Researcher: The target is an ABC transporter ATP-binding protein from Bacilli.

Target sequence: MTNNILEVKQLTKKYHNFTAVKGISFELERGKTLAILGPNGAGKSTTLKMIYATTPITTGQISINGINVAQDPRRSKWEIGVVMQEDLLDTTLTVLDNMIAHAILFDISFKIARKRGIELLHFVGLDNYWDKQVYSLSGGMRRRLVLARSLVNNPKLIILDEPTTGLDIQSRHVFWSKLNELKLQGVSILLTSHYVDEIETLADNVLIIDHGTIIANGSVKTLANDLGYENLEKAYLKLTKFDEEAKNIEQTKS

Starting minibinder: MKEEIKQFLREMVRKLQKRLRDKKLSPETRKYFFAQAEYLLFVLGGDEEPQKLIKELDEIEADA

Structure prediction before any mutation:
């Protein structure tokens, strides 16, 4: 038995002649939070999609709670909750009915789904809105509803793709507080972000990815100093700006 | 999950994939339909028919 809830080994994804993820390896310890930091197009979402098995792996291996994702994706999906970047809520259903509809798709009985749904809505601070239609919720409330929905199967690992993009500062902090509460309950968290403040607030470890490769990996508290930078933001900007300078040289050749 | 529900969700994914092949879609609509297809495929899990749909969605992404 490993201390890792997630193990990723030599993970590669190709789209025709473009290699989006270039043989990356990393782990997530049980009860910890790992953030993947990187610019848009760096391979963050593609990596997550292979982990929750909606995109095929080209080469490499992913294990969730000891389950090989490629060999048994039905079992691995029960270990995870997924918060995609888009809300994907049914705006014609009530808040509670969105929870129940999702739970039923996981073969959870209506009686259990309703009970869990009420408990989870209380957890995310939406229990007074259970009978409201989703279109009446603010953006921050909808994100918390999506988080609550991702929990109906009681996952060991929650995977979030840029979870607070587009939210105001108060809504971001409320959402972060719920993630931190889950972490204190022993839930493992994997998230993508391109916001250093989100990483610093939520994560134990950070993985910086650019052009499909891991260019830095370490503790959020020490990574910048270990690499010789003043802070994580400076490290991130310097490490990812190398590509802009290469492009500038290439452009002056024409 | 009951087979009738699985079949209904597979048909929803096929309809979304047909829409995603429409080159006239705005980038915002394409992103939303793609995300909807991904959500349904996640929920369907990994049996044989969803794996074919996953490969088809992957080809649509690769061609975009």
């Amino acid at each position: 038995m490993t201390n890792n809830i997630l193990e990723v080994k030599q993970l590669t994804k190709k789209y025709h002649n473009f290699t989006a993820v270039k043989g990356i390896s990393f782990e997530l310890e049980r009860g910890k939070t790992l953030a993947i930091l990187g610019p848009n197009g760096a391979g963050k979402s593609t990596t997550l999609k292979m982990i929750y098995a909606t995109t095929p792996i080209t080469t490499g291996q992913i294990s969730i709670n000891g389950i090989n994702v490629a060999q048994d994706p039905r079992r691995s999906k029960w270990e995870i909750g997924v918060v995609m970047q888009e809300d994907l809520l049914d705006t014609t259903l009530t808040v509670l009915d969105n929870m129940i509809a999702h739970a039923i798709l996981f073969d959870i009985s209506f009686k259990i789904a309703r009970k869990r749904g009420i408990e989870l809505l209380h957890f995310v601070g939406l229990d007074n809105y259970w009978d409201k239609q989703v279109y009446s919720l603010s953006g921050g409330m909808r994100r918390r509803l999506v988080l609550a929905r991702s929990l109906v199967n009681n996952p060991k690992l929650i995977i979030l793709d840029e979870p607070t993009t587009g939210l105001d500062i108060q809504s971001r902090h409320v959402f972060w507080s719920k993630l931190n509460e889950l972490k204190l309950q022993g839930v493992s968290i994997l998230l993508t972000s391109h916001y250093v403040d989100e990483i610093e607030t939520l994560a134990d470890n950070v993985l910086i990815i650019d052009h499909g490769t891991i260019i830095a990996n370490g503790s959020v508290k020490t990574l910048a100093n270990d690499l010789g930078y003043e802070n994580l933001e400076k490290a991130y900007l310097k490490l990812t700006k190398f590509d802009e300078e290469a492009k500038n040289i290439e452009q002056t050749k024409s | 999950m009951k087979e009738e529900i699985k079949q209904f969700l597979r048909e929803m994914v096929r309809k979304l994939q047909k829409r995603l092949r429409d080159k006239k879609l705005s980038p915002e609509t394409r992103k939303y339909f793609f995300a909807q297809a991904e959500y349904l495929l996640f929920v369907l899990g990994g049996d044989e028919e969803p794996q074919k749909l996953i490969k088809e969605l992957d080809e649509i992404e690769a061609d975009a």

Modeller: All structures and binding changes here are computed predictions, not measurements.

Researcher: The first step is Q36F/I54Y. Binder Q36 rests against target L88, and I54 against target T55 and P56. What happens?

Modeller: Predicted affinity falls sharply, so the starting design remains the current lead. The variant cannot be placed reliably on the target, leaving no contacts to explain the loss.

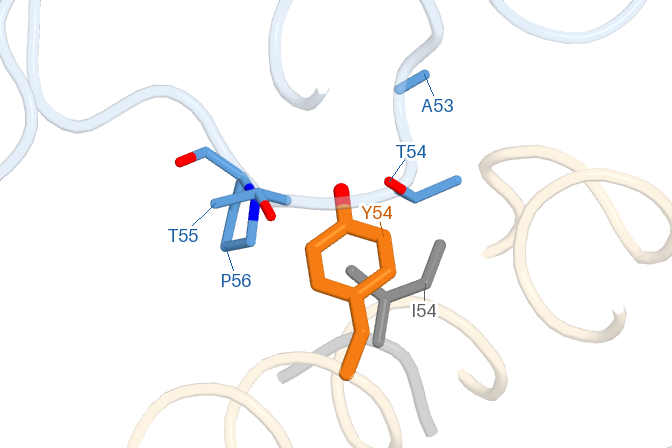
I54Y, with the old side chain gray, the new one orange, and target A53, T54, T55 and P56 blue. Throughout, dashed lines are the polar contacts of just the one model drawn; the text counts only contacts that most of the models share.

Researcher: What about D47E/A62K? D47 forms a salt bridge with target R74, and A62 touches target Y15 and H16.

Modeller: It is inferior by the score. Both new residues keep those contacts, so the cause is unclear, though longer, more flexible side chains may cost more to hold in place.

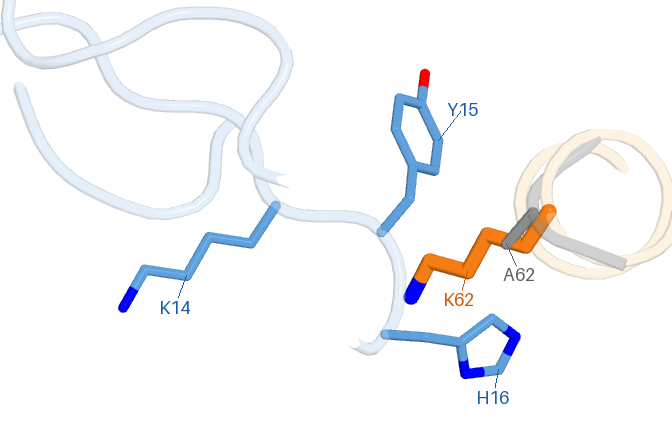
A62K beside target K14, Y15 and H16.

Researcher: Next is Y39A/I54Y. Y39 lies against target M84, L88, H102 and R149, hydrogen-bonding to H102, while I54 meets target T55 and P56.

Modeller: Predicted affinity falls steeply, and no reliable bound arrangement emerges. Losing the well-packed ring at 39 is a plausible cause, but I54Y appears in both variants that cannot be placed.

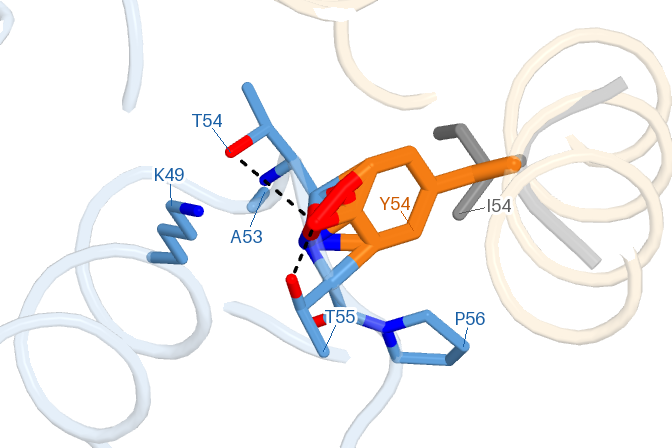
I54Y with target K49, T54, T55 and P56.

Researcher: And G45E/D58F? G45 grazes target K77, while D58 pairs with target K13 and touches P56.

Modeller: That is far inferior by the score. Binder E45 bridges to target R74 but sits near the target's negative D107, and binder D47 loses its own bridge. F58 contacts target K13, Y15 and P56 without a charge pair. Disturbed electrostatics at either site could be responsible.

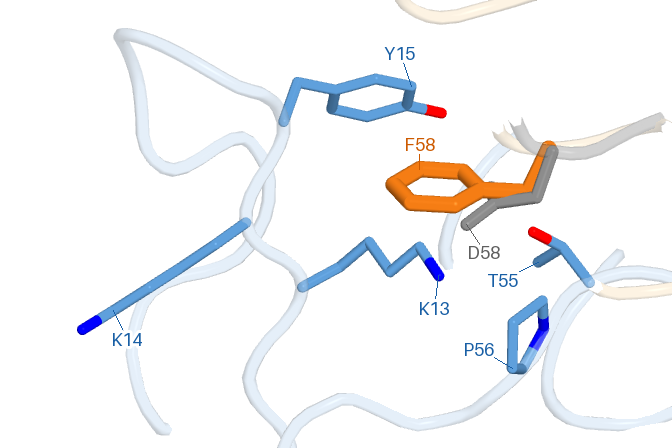
D58F near target K13, Y15 and P56.

Researcher: How does L9M/E38H fare? L9 just reaches target L105. E38 contacts target K49 and T54, forming a salt bridge with the lysine.

Modeller: Predicted affinity rises sharply, making this the current lead. M9 settles against target L105, and H38 keeps both neighbours, exchanging the salt bridge for a hydrogen bond to target T54. A ring that both packs and hydrogen-bonds may suit this site, though neither replacement is tested alone.

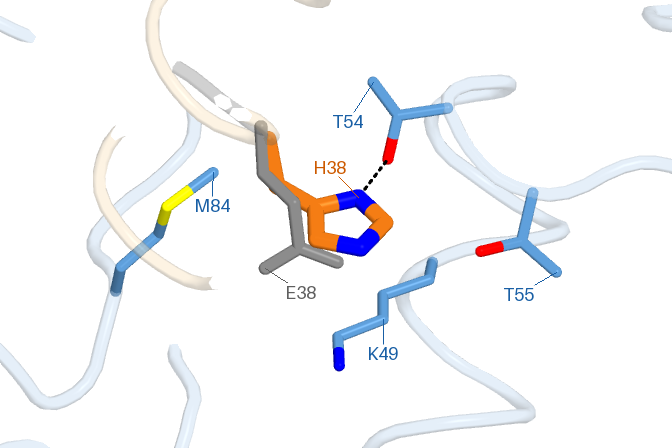
E38H among target K49, T54, T55 and M84.

Researcher: What about L16N/G45A? L16 has no lasting target contact, and G45 brushes target K77.

Modeller: By the score, it is inferior to the current lead. N16 stays off the interface, while A45 touches target P73 and K77. Asparagine may destabilize the binder's first helix, or the loop may need glycine's flexibility.

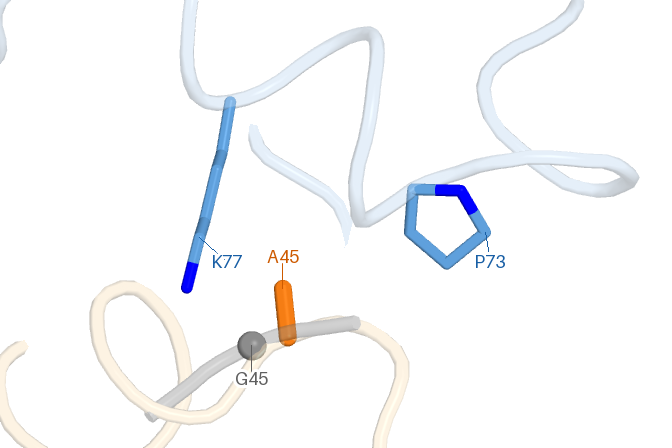
G45A next to target P73 and K77.

Researcher: And Q36M/G45A, where Q36 touches target L88 and G45 skims target K77?

Modeller: Predicted affinity falls. M36 still meets target L88, and A45 contacts target P73 and makes a backbone hydrogen bond to K77. Both G45A variants lose ground despite added contacts, hinting that glycine suits this loop.

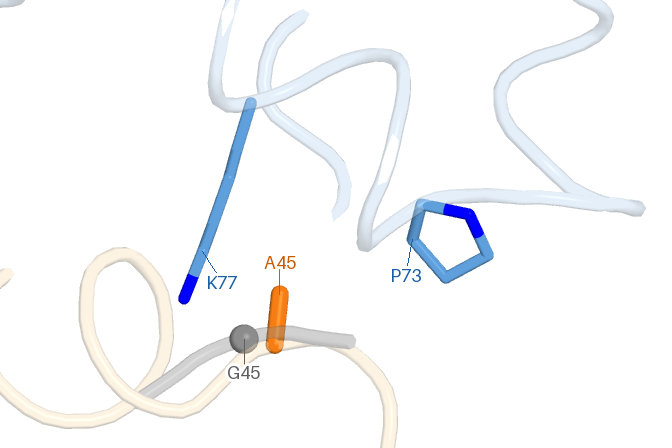
G45A with target P73 and K77.

Researcher: The next step is F42L/D58V. F42 sits among target Y52, K77, I80, V82 and F106, and D58 bridges to target K13 beside P56.

Modeller: There is a large fall in predicted affinity. L42 retains only target Y52 and V82, while V58 touches target Y15, T55 and P56 but cannot form the bridge. An underfilled pocket and a lost charge pair could both contribute.

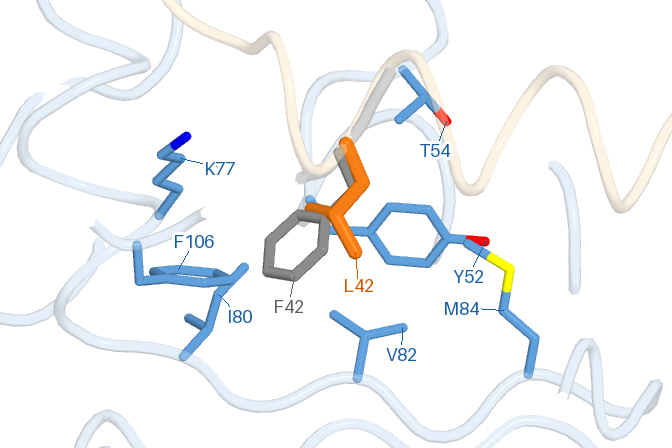
F42L among target Y52, K77, I80, V82 and F106.

Researcher: What does M9L/P50G do? M9 leans on target L105, and P50 makes no consistent target contact.

Modeller: It is superior by the score and becomes the current lead. The restored L9 only grazes target L105, and G50 stays off the interface, so contacts do not explain the gain. Removing proline might let the binder's third helix settle differently. Methionine at 9 appears dispensable.

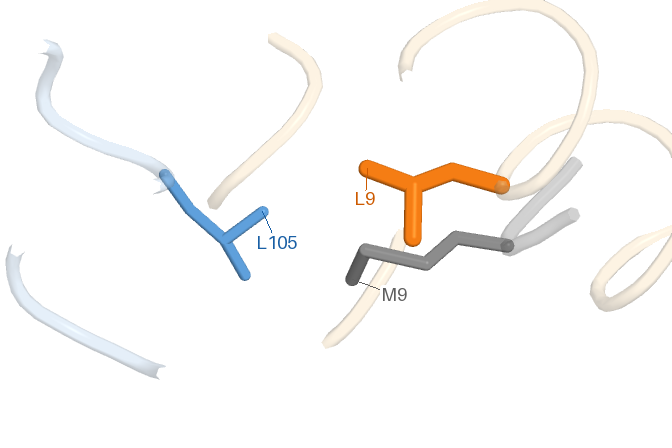
M9L beside target L105.

Researcher: How about Q7E/V43I? Q7 has no regular target partner. V43 touches target L105 and makes a backbone hydrogen bond to target K77.

Modeller: Predicted affinity is essentially unchanged, so the current lead stays. E7 finds no partner, while I43 keeps both interactions and also reaches target H102. A slightly larger aliphatic side chain seems tolerated there.

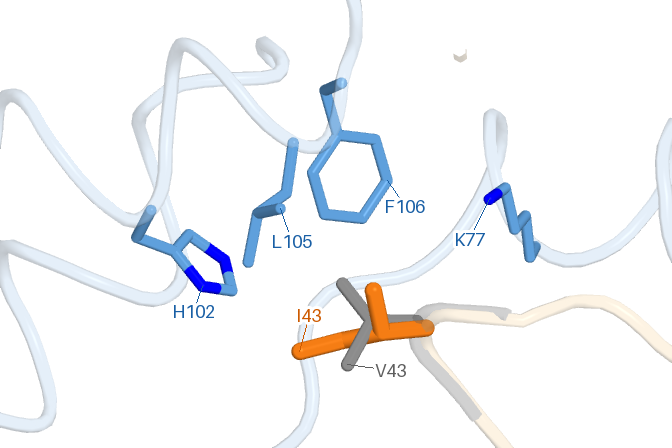
V43I with target K77, H102, L105 and F106.

Researcher: Next comes L41A/D58G. L41 rests on target T54, and D58 engages target K13 and P56.

Modeller: The pair is far inferior by the score. A41 still touches target T54, but G58 merely brushes target Y15. Glycine removes the salt bridge and may loosen the helix, although trimming L41 could also matter.

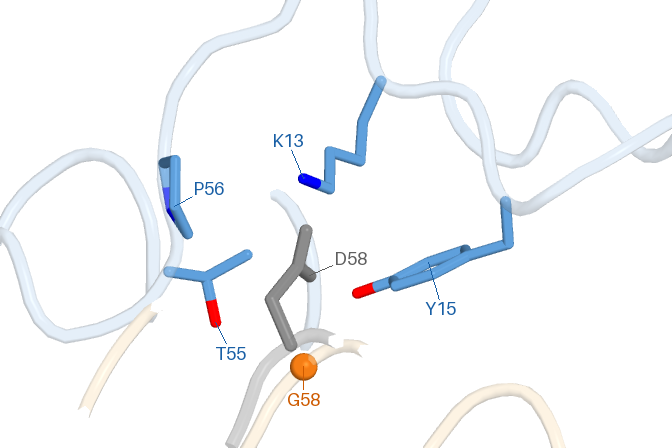
D58G near target K13, Y15, T55 and P56.

Researcher: And F42Y/V43Y? F42 occupies the pocket lined by target Y52, I80, V82 and F106, while V43 meets target K77 and L105.

Modeller: Predicted affinity falls a long way. Y42 keeps its packing and adds hydrogen bonds to the backbone of target K77 and I80. Y43 also reaches target F106, while binder L41 loses target T54. Burying a hydroxyl or fitting in another ring may cost more than the new bonds repay.

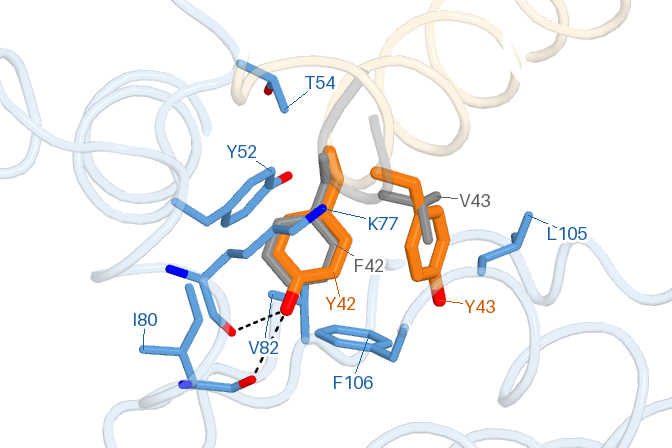
F42Y/V43Y among target Y52, K77, I80, V82, L105 and F106.

Researcher: What about Y39W/D58L? Y39 hydrogen-bonds to target H102 amid M84, L88 and R149, and D58 pairs with target K13.

Modeller: By the score, it is greatly inferior. W39 keeps the same neighbours without the hydrogen bond, and L58 lies against target Y15 and P56 without the salt bridge. Nonpolar contact apparently fails to replace one or both polar links.

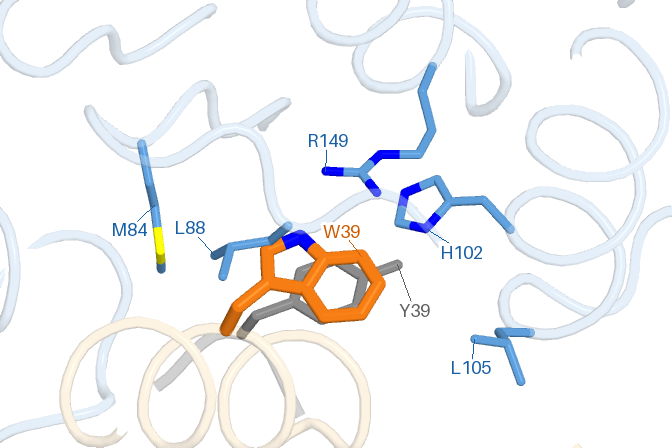
Y39W with target M84, L88, H102 and R149.

Researcher: How does L41F/A62K compare? L41 contacts target T54, and A62 contacts target Y15 and H16.

Modeller: Predicted affinity falls heavily. Both positions keep their partners, so the contacts offer no explanation. A62K appears in two losing pairs, which casts suspicion on lysine, but the bulkier F41 may contribute.

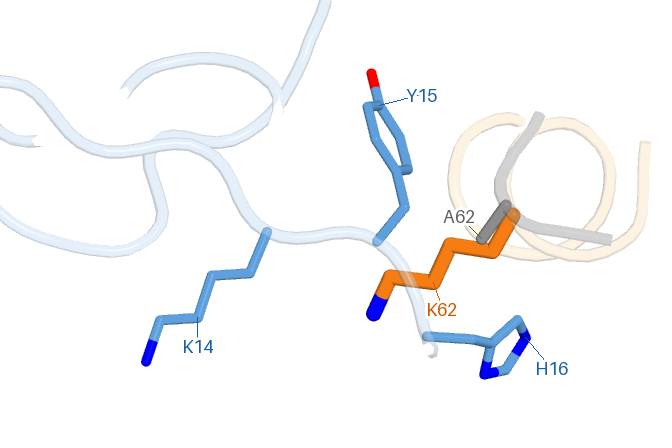
A62K alongside target K14, Y15 and H16.

Researcher: And G46Y/D58W? G46 lightly touches target P73 and R74, while D58 bridges to target K13 and rests on P56.

Modeller: It is far inferior by the score. Y46 lies against target P73 and R74, and W58 against target K13 and P56, but the salt bridge disappears and binder A62 loses target H16. The missing charge or a stiffer loop may outweigh the added packing.

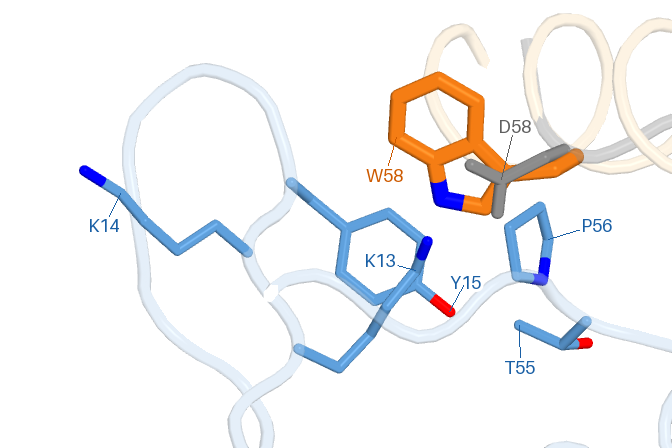
D58W beside target K13, Y15 and P56.

Researcher: Which design is best overall?

Modeller: The one carrying E38H/P50G, which is far superior to the start by the score.

Final sequence: MKEEIKQFLREMVRKLQKRLRDKKLSPETRKYFFAQAHYLLFVLGGDEEGQKLIKELDEIEADA

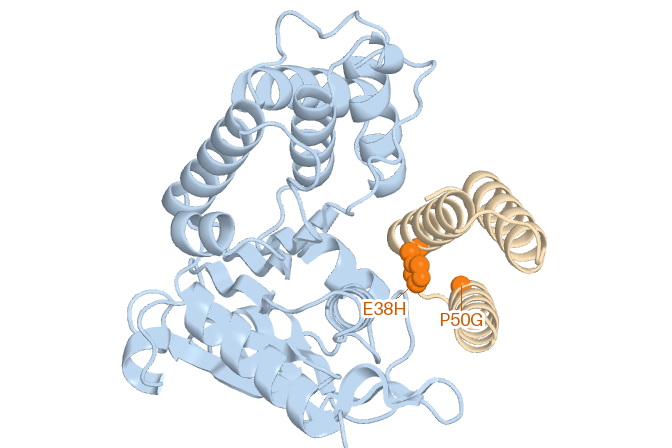
The final complex, with the target pale blue, the binder pale orange, and E38H/P50G as orange spheres.

Researcher: What does this target want from a binder?

Modeller: The predictions favor an interface centred on the binder's second helix. Phenylalanine at 42 fills the largely hydrophobic pocket around target Y52, I80, V82 and F106. Tyrosine at 39 and histidine at 38 combine packing with hydrogen bonds to target H102 and T54, respectively. Leucine at 41 and valine or isoleucine at 43 support them.

On the third helix, they favor aspartate at 58 facing target K13, and alanine at 62 against target Y15 and H16. The best design also has glycine at 45, 46 and 50.

They argue against removing the charge at 58, since every such variant falls sharply, and against changing the rings at 39 and 42, enlarging the loop glycines, or placing tyrosine at 54 or lysine at 62. Because the replacements all come in pairs, each single-position preference remains an inference.